# Side-chain changes in a minibinder against SdhE

The target is the FAD assembly factor SdhE from a Candidatus Competibacteraceae bacterium, or possibly one domain of it. The site is mostly helical and mixes hydrophobic and charged side chains.

Target sequence: MKELDLLTLGYLERHYAAASAEERQAFAELLELQDPVLMSYMVGRATPAEPITAKVVNVMRTLLNDADAS

Starting binder, 82 residues: NEEEEEEEERRLLRRAIKNVIIPAIRGIAEEALEIVEYYLRKLRSRELKEYLYRVFAIIADAQGSEDFREALEEVKELLEEQ

This is the structural model for those sequences.
């Protein structure tokens, strides 16, 4: 799914270097998810229970909002 | 069919990215390199091979070690051979 690929690359380019090991791990675990599940997190239909994973999801949502806000 | 193959390759790419991050977090450049090489051989799309290279460049730069810089150069050479 091209939208998820763009969000993935955008996170890597903008946030990965400054992220903690735990945040990088959570990001990797998000990438294991099926596309519909990951997309539901990105559009706000669901939120992960684990706090670090939710933080990463919120960062990725910011990338999506920046595209909409322009 | 072509659409199904494209989706399969995108899933493969996402799996590759996840699998590379794990050893990279632990600073194990050899494992990260082996994983990238494995997935570069399995991907058919040049676009997706180049995407994986860009991803590995970011991950390797975030580690900043000589071992990761060397691994990235090996991936670049492999990509140019394909």
């Amino acid at each position: 799914m091209k939208e998820l690929d763009l969000l993935t690359l955008g996170y890597l380019e903008r946030h990965y270097a400054a992220a903690s090991a735990e945040e990088r791990q959570a990001f990797a675990e998000l990438l294991e998810l099926q596309d519909p599940v990951l997309m539901s997190y990105m559009v706000g239909r669901a939120t992960p229970a684990e706090p670090i994973t939710a933080k990463v999801v919120n960062v990725m949502r910011t990338l999506l909002n920046d595209a909409d806000a322009s | 069919n072509e659409e199904e193959e494209e989706e399969e390759e995108r899933r493969l790419l996402r799996r590759a990215i996840k699998n590379v991050i794990i050893p990279a977090i632990r600073g194990i450049a050899e494992e990260a390199l082996e994983i990238v090489e494995y997935y570069l051989r399995k991907l058919r799309s040049r676009e997706l091979k180049e995407y994986l290279y860009r991803v590995f460049a970011i991950i390797a730069d975030a580690q900043g070690s000589e071992d990761f810089r060397e691994a990235l150069e090996e991936v670049k050479e492999l990509l140019e051979e394909q």

Binder helix 1 runs from target D5 and D35 past L31 and A28 to R24, while helix 3 lies along target L9, L12, E13 and Y16. All structures and binding effects here are computed predictions, not experimental measurements. Each mutant is built on and compared with the template, meaning the best design so far.

## 1. I25→L

I25→L is predicted to weaken binding greatly. The binder's isoleucine, in helix 1, rests against target A21, R24 and Q25, but with leucine the model finds no reliable placement. Since the two are isomers, shape probably matters here.

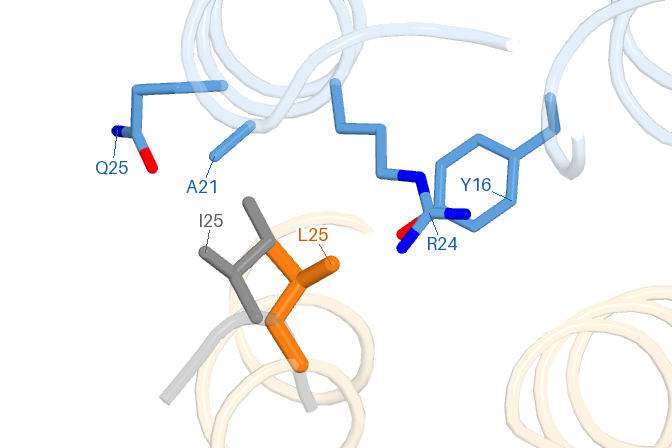
I25→L beside target A21, R24 and Q25, with the old side chain gray, the new one orange and target residues blue. Only one of the repeated predictions is pictured each time, with dashes for its possible hydrogen bonds; the text counts only contacts that most of the models share.

## 2. R54→M and I59→L

With R54→M and I59→L in helix 3, predicted affinity falls sharply. In the template, R54 forms a salt bridge with target E13, and I59 touches target Y16. Methionine removes the charge and leucine moves a branch, but the mutant has no dependable pose and neither change can be singled out.

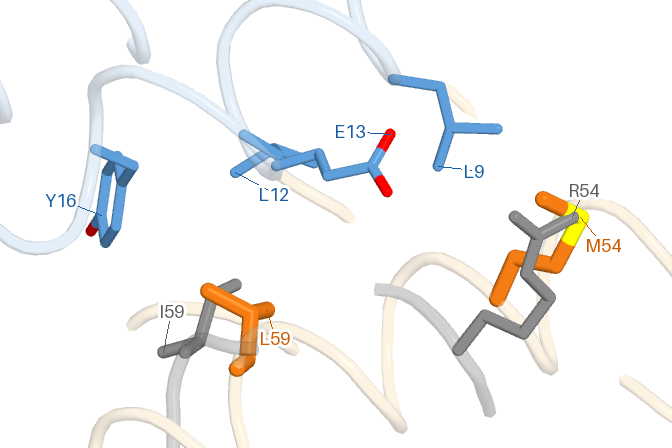
R54→M and I59→L with target L9, L12, E13 and Y16.

## 3. K18→N

K18→N makes the design less likely to bind, by the model. This helix 1 lysine pairs with target E32, whereas asparagine hydrogen-bonds to E32 and the backbone of target A28. Binder Y51 also gains a hydrogen bond to the target L9 backbone. These bonds apparently do not make up for losing a positive partner for E32.

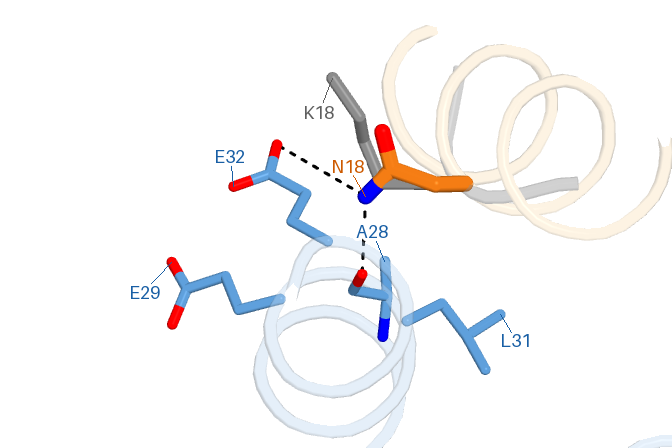
K18→N with target A28, E29, L31 and E32.

## 4. I25→A

I25→A is predicted to be deleterious. Alanine keeps none of isoleucine's steady contacts with target A21, R24 and Q25, presumably because a methyl group cannot reach them.

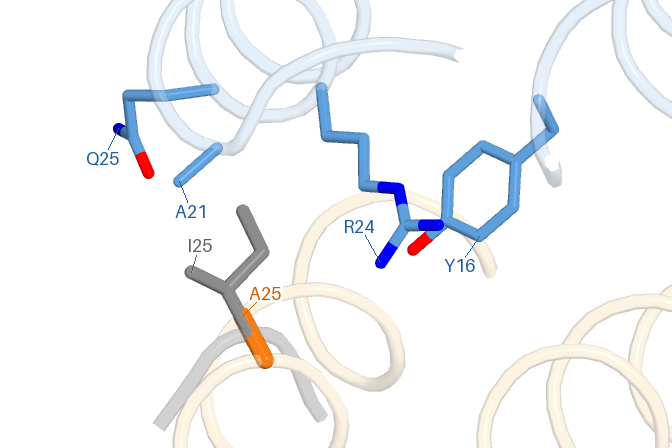
I25→A near target Y16, A21, R24 and Q25.

## 5. V55→A

V55→A, in helix 3, is predicted to be neutral, and the template keeps valine. Valine sits against target L12, while alanine only grazes L9 and L12. Binder I59 picks up contact with L12, which may compensate, and binder Y51 loses its hydrogen bond to the target D5 backbone.

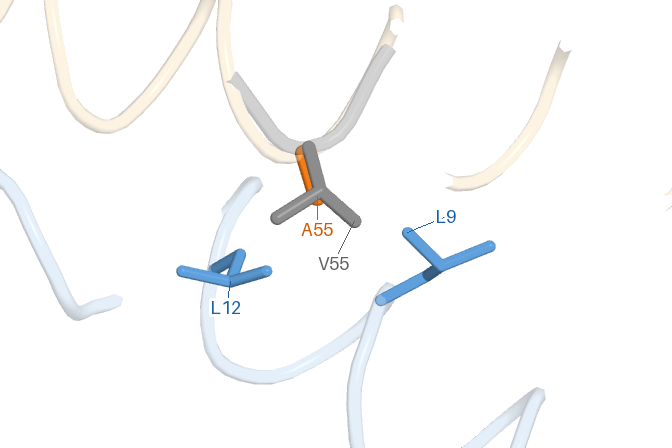
V55→A with target L9 and L12.

## 6. E7→R and V55→H

Together, E7→R and V55→H are predicted to weaken binding. In helix 1, E7 only brushes target M1, and arginine finds no lasting partner. Histidine reaches target L9 as well as L12, but binder R10 stops packing against target K2, and binder Y51 loses its backbone hydrogen bond. A polar ring may suit these leucines poorly, though its effect is not isolated.

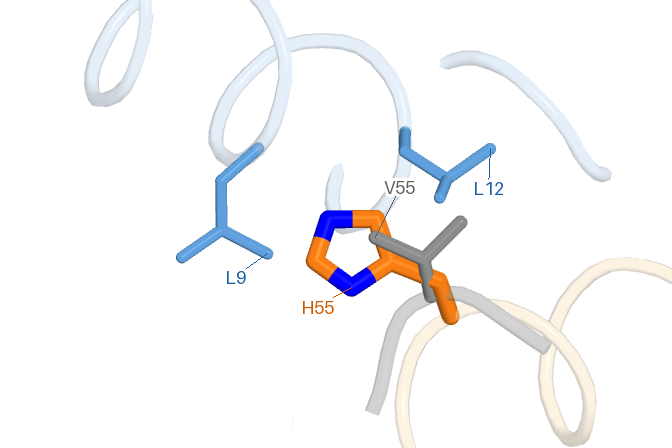
V55→H with target L9 and L12.

## 7. V55→W

Predicted affinity falls with V55→W. Like histidine, tryptophan adds contact with target L9 while binder Y51 loses its bond to target D5. Alanine loses that bond too without penalty, so excess bulk is the likelier cause.

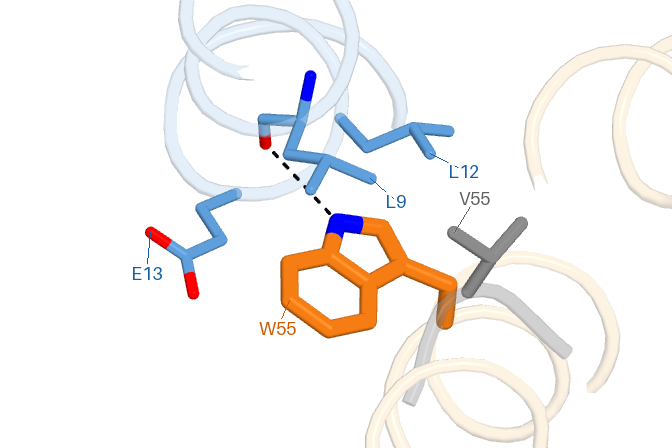
V55→W near target L9, L12 and E13.

## 8. Y51→M

Y51→M is predicted to strengthen binding, and this mutant becomes the template. The helix 3 tyrosine contacts target D5 and L9 and hydrogen-bonds to the D5 backbone. Methionine keeps only L9, and binder R10 loses its packing against target K2. A flexible nonpolar chain may suit the leucine, but the contacts alone do not explain the gain.

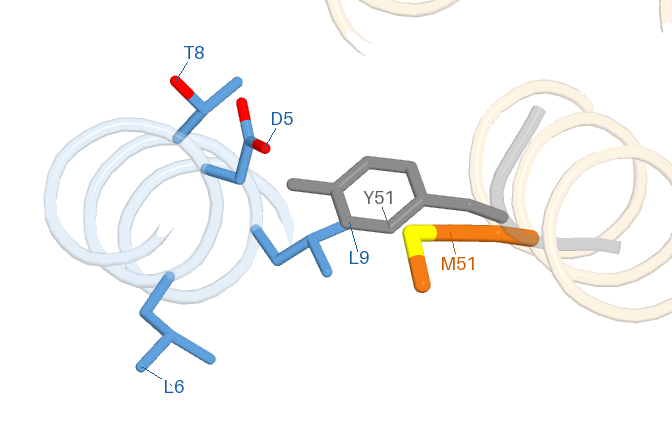
Y51→M with target D5, L6, T8 and L9.

## 9. K18→A and I22→K

With K18→A and I22→K, predicted affinity rises, and both changes join M51 in the template. Alanine stays against target A28 and E32 but gives up target L31 and the E32 salt bridge. One turn along helix 1, lysine replaces an isoleucine that hardly reaches target Q25, and takes over that bridge.

New packing also appears between binder R10, R11 and I21 and target K2, D35 and R24, respectively. Position 22 may be a better place for the charge, although the credit belongs to the pair.

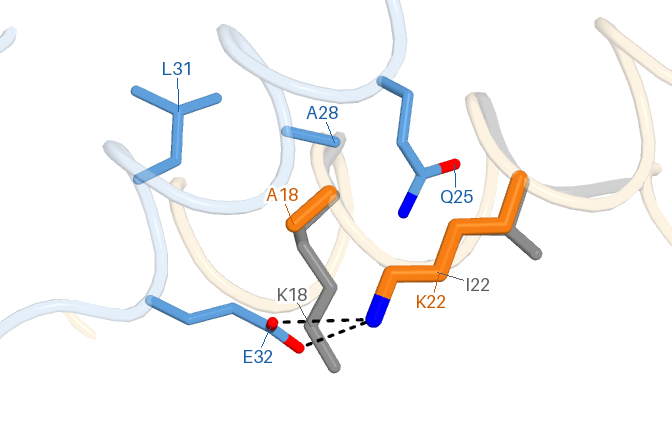
K18→A and I22→K with target Q25, A28, L31 and E32.

## 10. R11→I and I21→F

The combination of R11→I and I21→F in helix 1 is predicted to be strongly deleterious. Losing the arginine removes a salt bridge to target D35. Phenylalanine keeps target Y16, F27 and A28 but trades R24 for L12 and L31. Binder R14 loses target L4 and its D5 bridge, gaining a hydrogen bond to the target L33 backbone. The ring may be shifting the helix, but either change could be responsible.

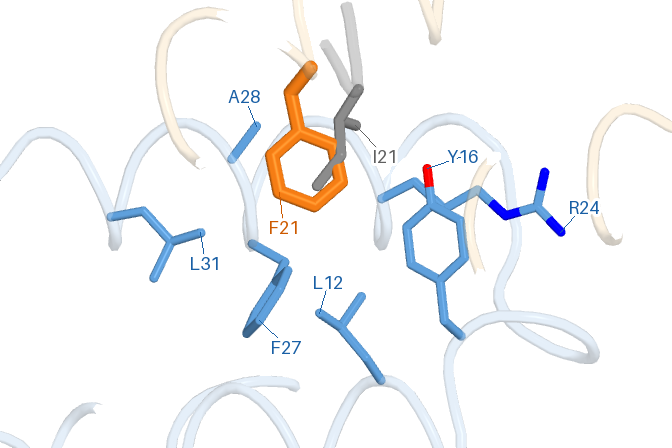
I21→F among target L12, Y16, R24, F27, A28 and L31.

## 11. R15→K

R15→K leaves predicted affinity about the same and is not kept. Neither side chain steadily engages the target from this helix 1 position, and the charge is conserved.

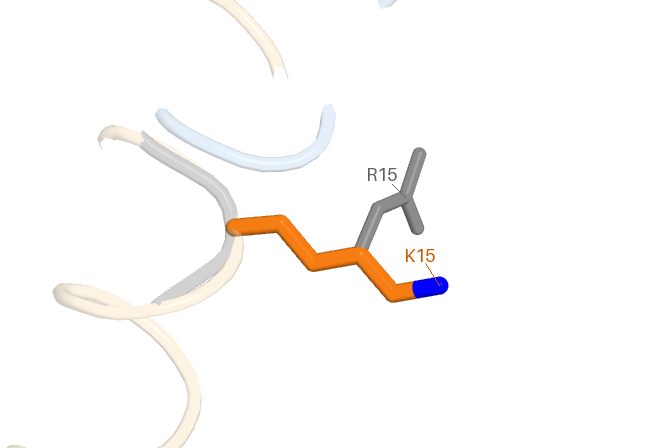
R15→K, with no target residue near enough to draw.

## 12. Q63→R

By the model, Q63→R is about as likely to bind as the template, which stays unchanged. This helix 3 glutamine hydrogen-bonds to target R24 in the starting design but only skims it by now, so there is probably little to lose. Arginine makes no stable contact, and binder I25 loses target A21.

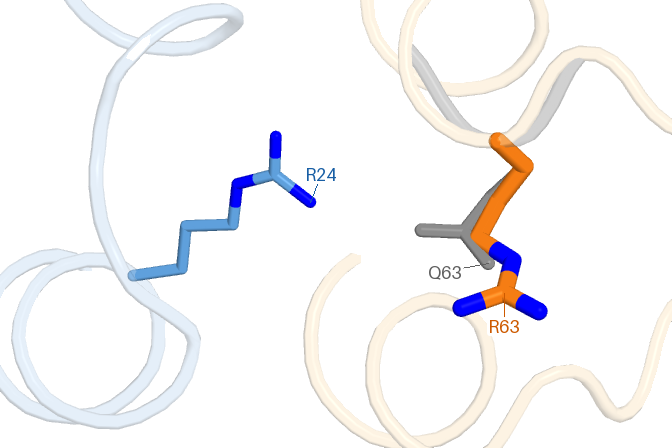
Q63→R beside target R24.

## 13. E2→S and R14→K

E2→S with R14→K, both in helix 1, is predicted to be neutral, and neither is carried forward. Binder position 2 has no steady target contact either way. R14 bridges target D5 and D35 and lies against L4 and L31, while lysine retains only the D35 bridge. Binder R10 and R11 also lose some packing. The contacts do not explain why this costs so little.

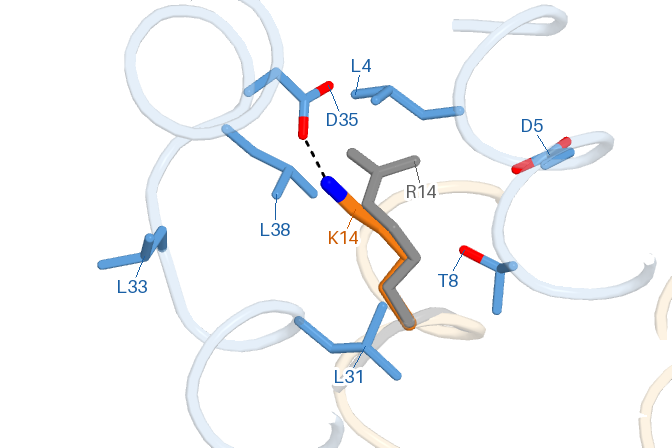
R14→K with target residues including L4, D5, L31 and D35.

## 14. A18→D

A18→D makes the design far less likely to bind, by the model. Where alanine fits against target A28 and E32, aspartate touches L31 and puts a negative charge beside E32. Repulsion is the likely cause. Binder R11 also lets go of target D35, and binder I25 of target A21.

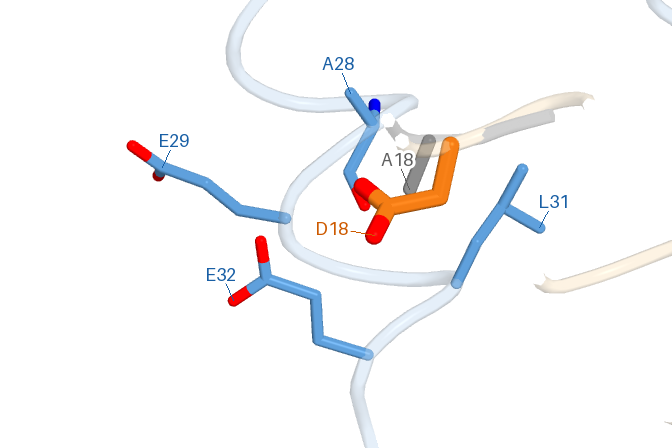
A18→D near target A28, E29, L31 and E32.

## 15. I21→Y and I25→M

Predicted affinity falls steeply with I21→Y and I25→M. The template's isoleucines together cover target Y16, A21, R24, Q25, F27 and A28, and the mutant cannot be placed with confidence. Losing both β-branched shapes plausibly spoils the fit, though their shares are unknown.

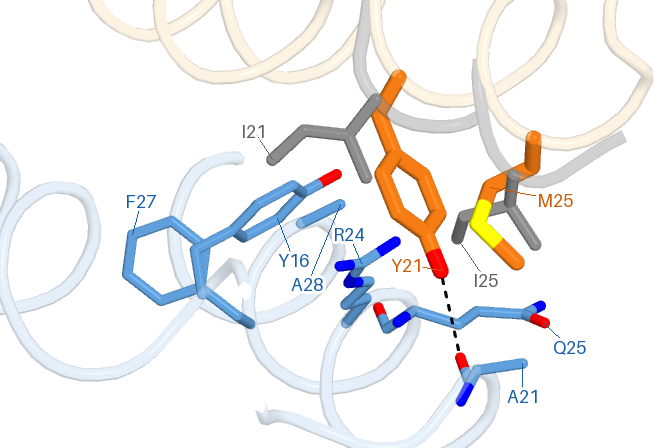
I21→Y and I25→M with target Y16, A21, R24, Q25, F27 and A28.

## 16. I21→N

I21→N is predicted to weaken binding greatly. Asparagine hydrogen-bonds to target Y16 and the R24 backbone but loses isoleucine's packing against R24 and F27, and binder R11 loses its bridge to target D35. Polar bonds seem a poor substitute for hydrophobic contact in this aromatic patch.

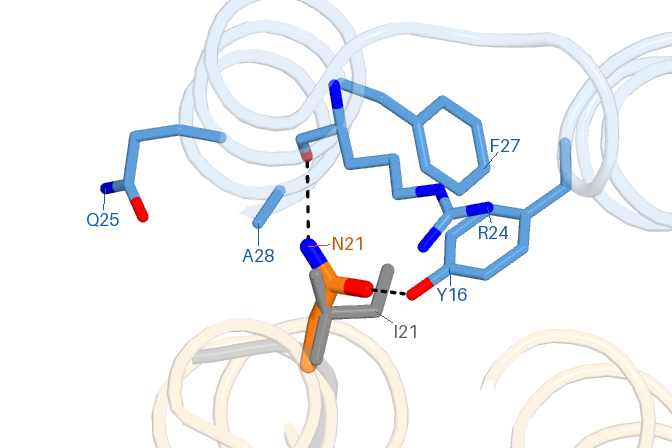
I21→N among target Y16, R24, Q25, F27 and A28.

## 17. A18→Y and R54→L

A18→Y with R54→L is predicted to be neutral, so the template stands. Tyrosine adds target L31 to alanine's contacts, leucine gives up the bridge to target E13, and binder R11 loses target D35. Gains and losses may cancel, or both may be small. The result hints that I59→L contributes to the drop in mutant 2, without isolating it.

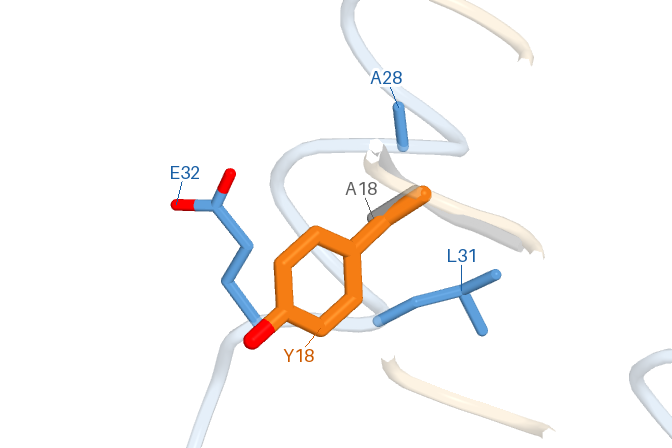
A18→Y with target A28, L31 and E32.

## The best design

The best design is mutant 9, which carries K18→A, I22→K and Y51→M. By the model, it is far more likely to bind than the starting binder, and its interface is predicted with confidence.

Final sequence: NEEEEEEEERRLLRRAIANVIKPAIRGIAEEALEIVEYYLRKLRSRELKEMLYRVFAIIADAQGSEDFREALEEVKELLEEQ

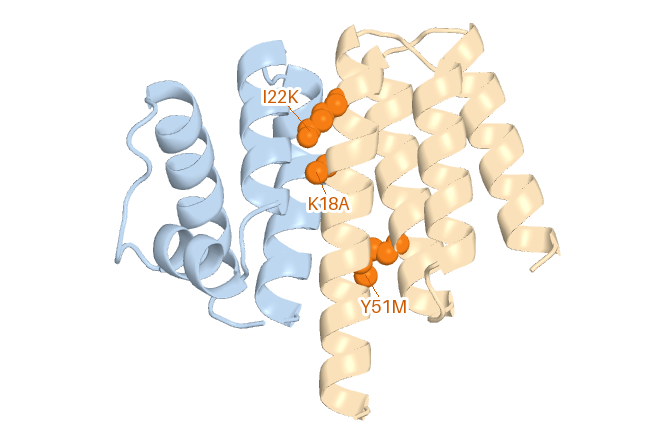
The whole final complex, with the target pale blue, the binder pale orange and the K18→A, I22→K and Y51→M side chains as orange spheres.

## What this target wants from a binder

The predictions favor a closely fitted hydrophobic center. On binder helix 1, that means isoleucine at 21, against target Y16, F27 and A28, and at 25, against target A21, R24 and Q25. On helix 3, they favor methionine at 51 against target L9 and a small side chain at 55 near target L12. Binder I17, I58, I59 and A62 complete this surface, though none is changed on its own.

Around that center, the favored design meets the target's acids with positive charges: binder R10, R11 and R14 at target D5 and D35, binder K22 at target E32 with A18 alongside, and binder R54 at target E13. Some of these bridges appear dispensable, since the mutants containing R14→K and R54→L hold level.

The predictions argue against an acid at binder position 18, asparagine at 21, leucine or alanine at 25, and a bulky ring at 55. Aromatics at 21 also look risky, although they appear only alongside other changes.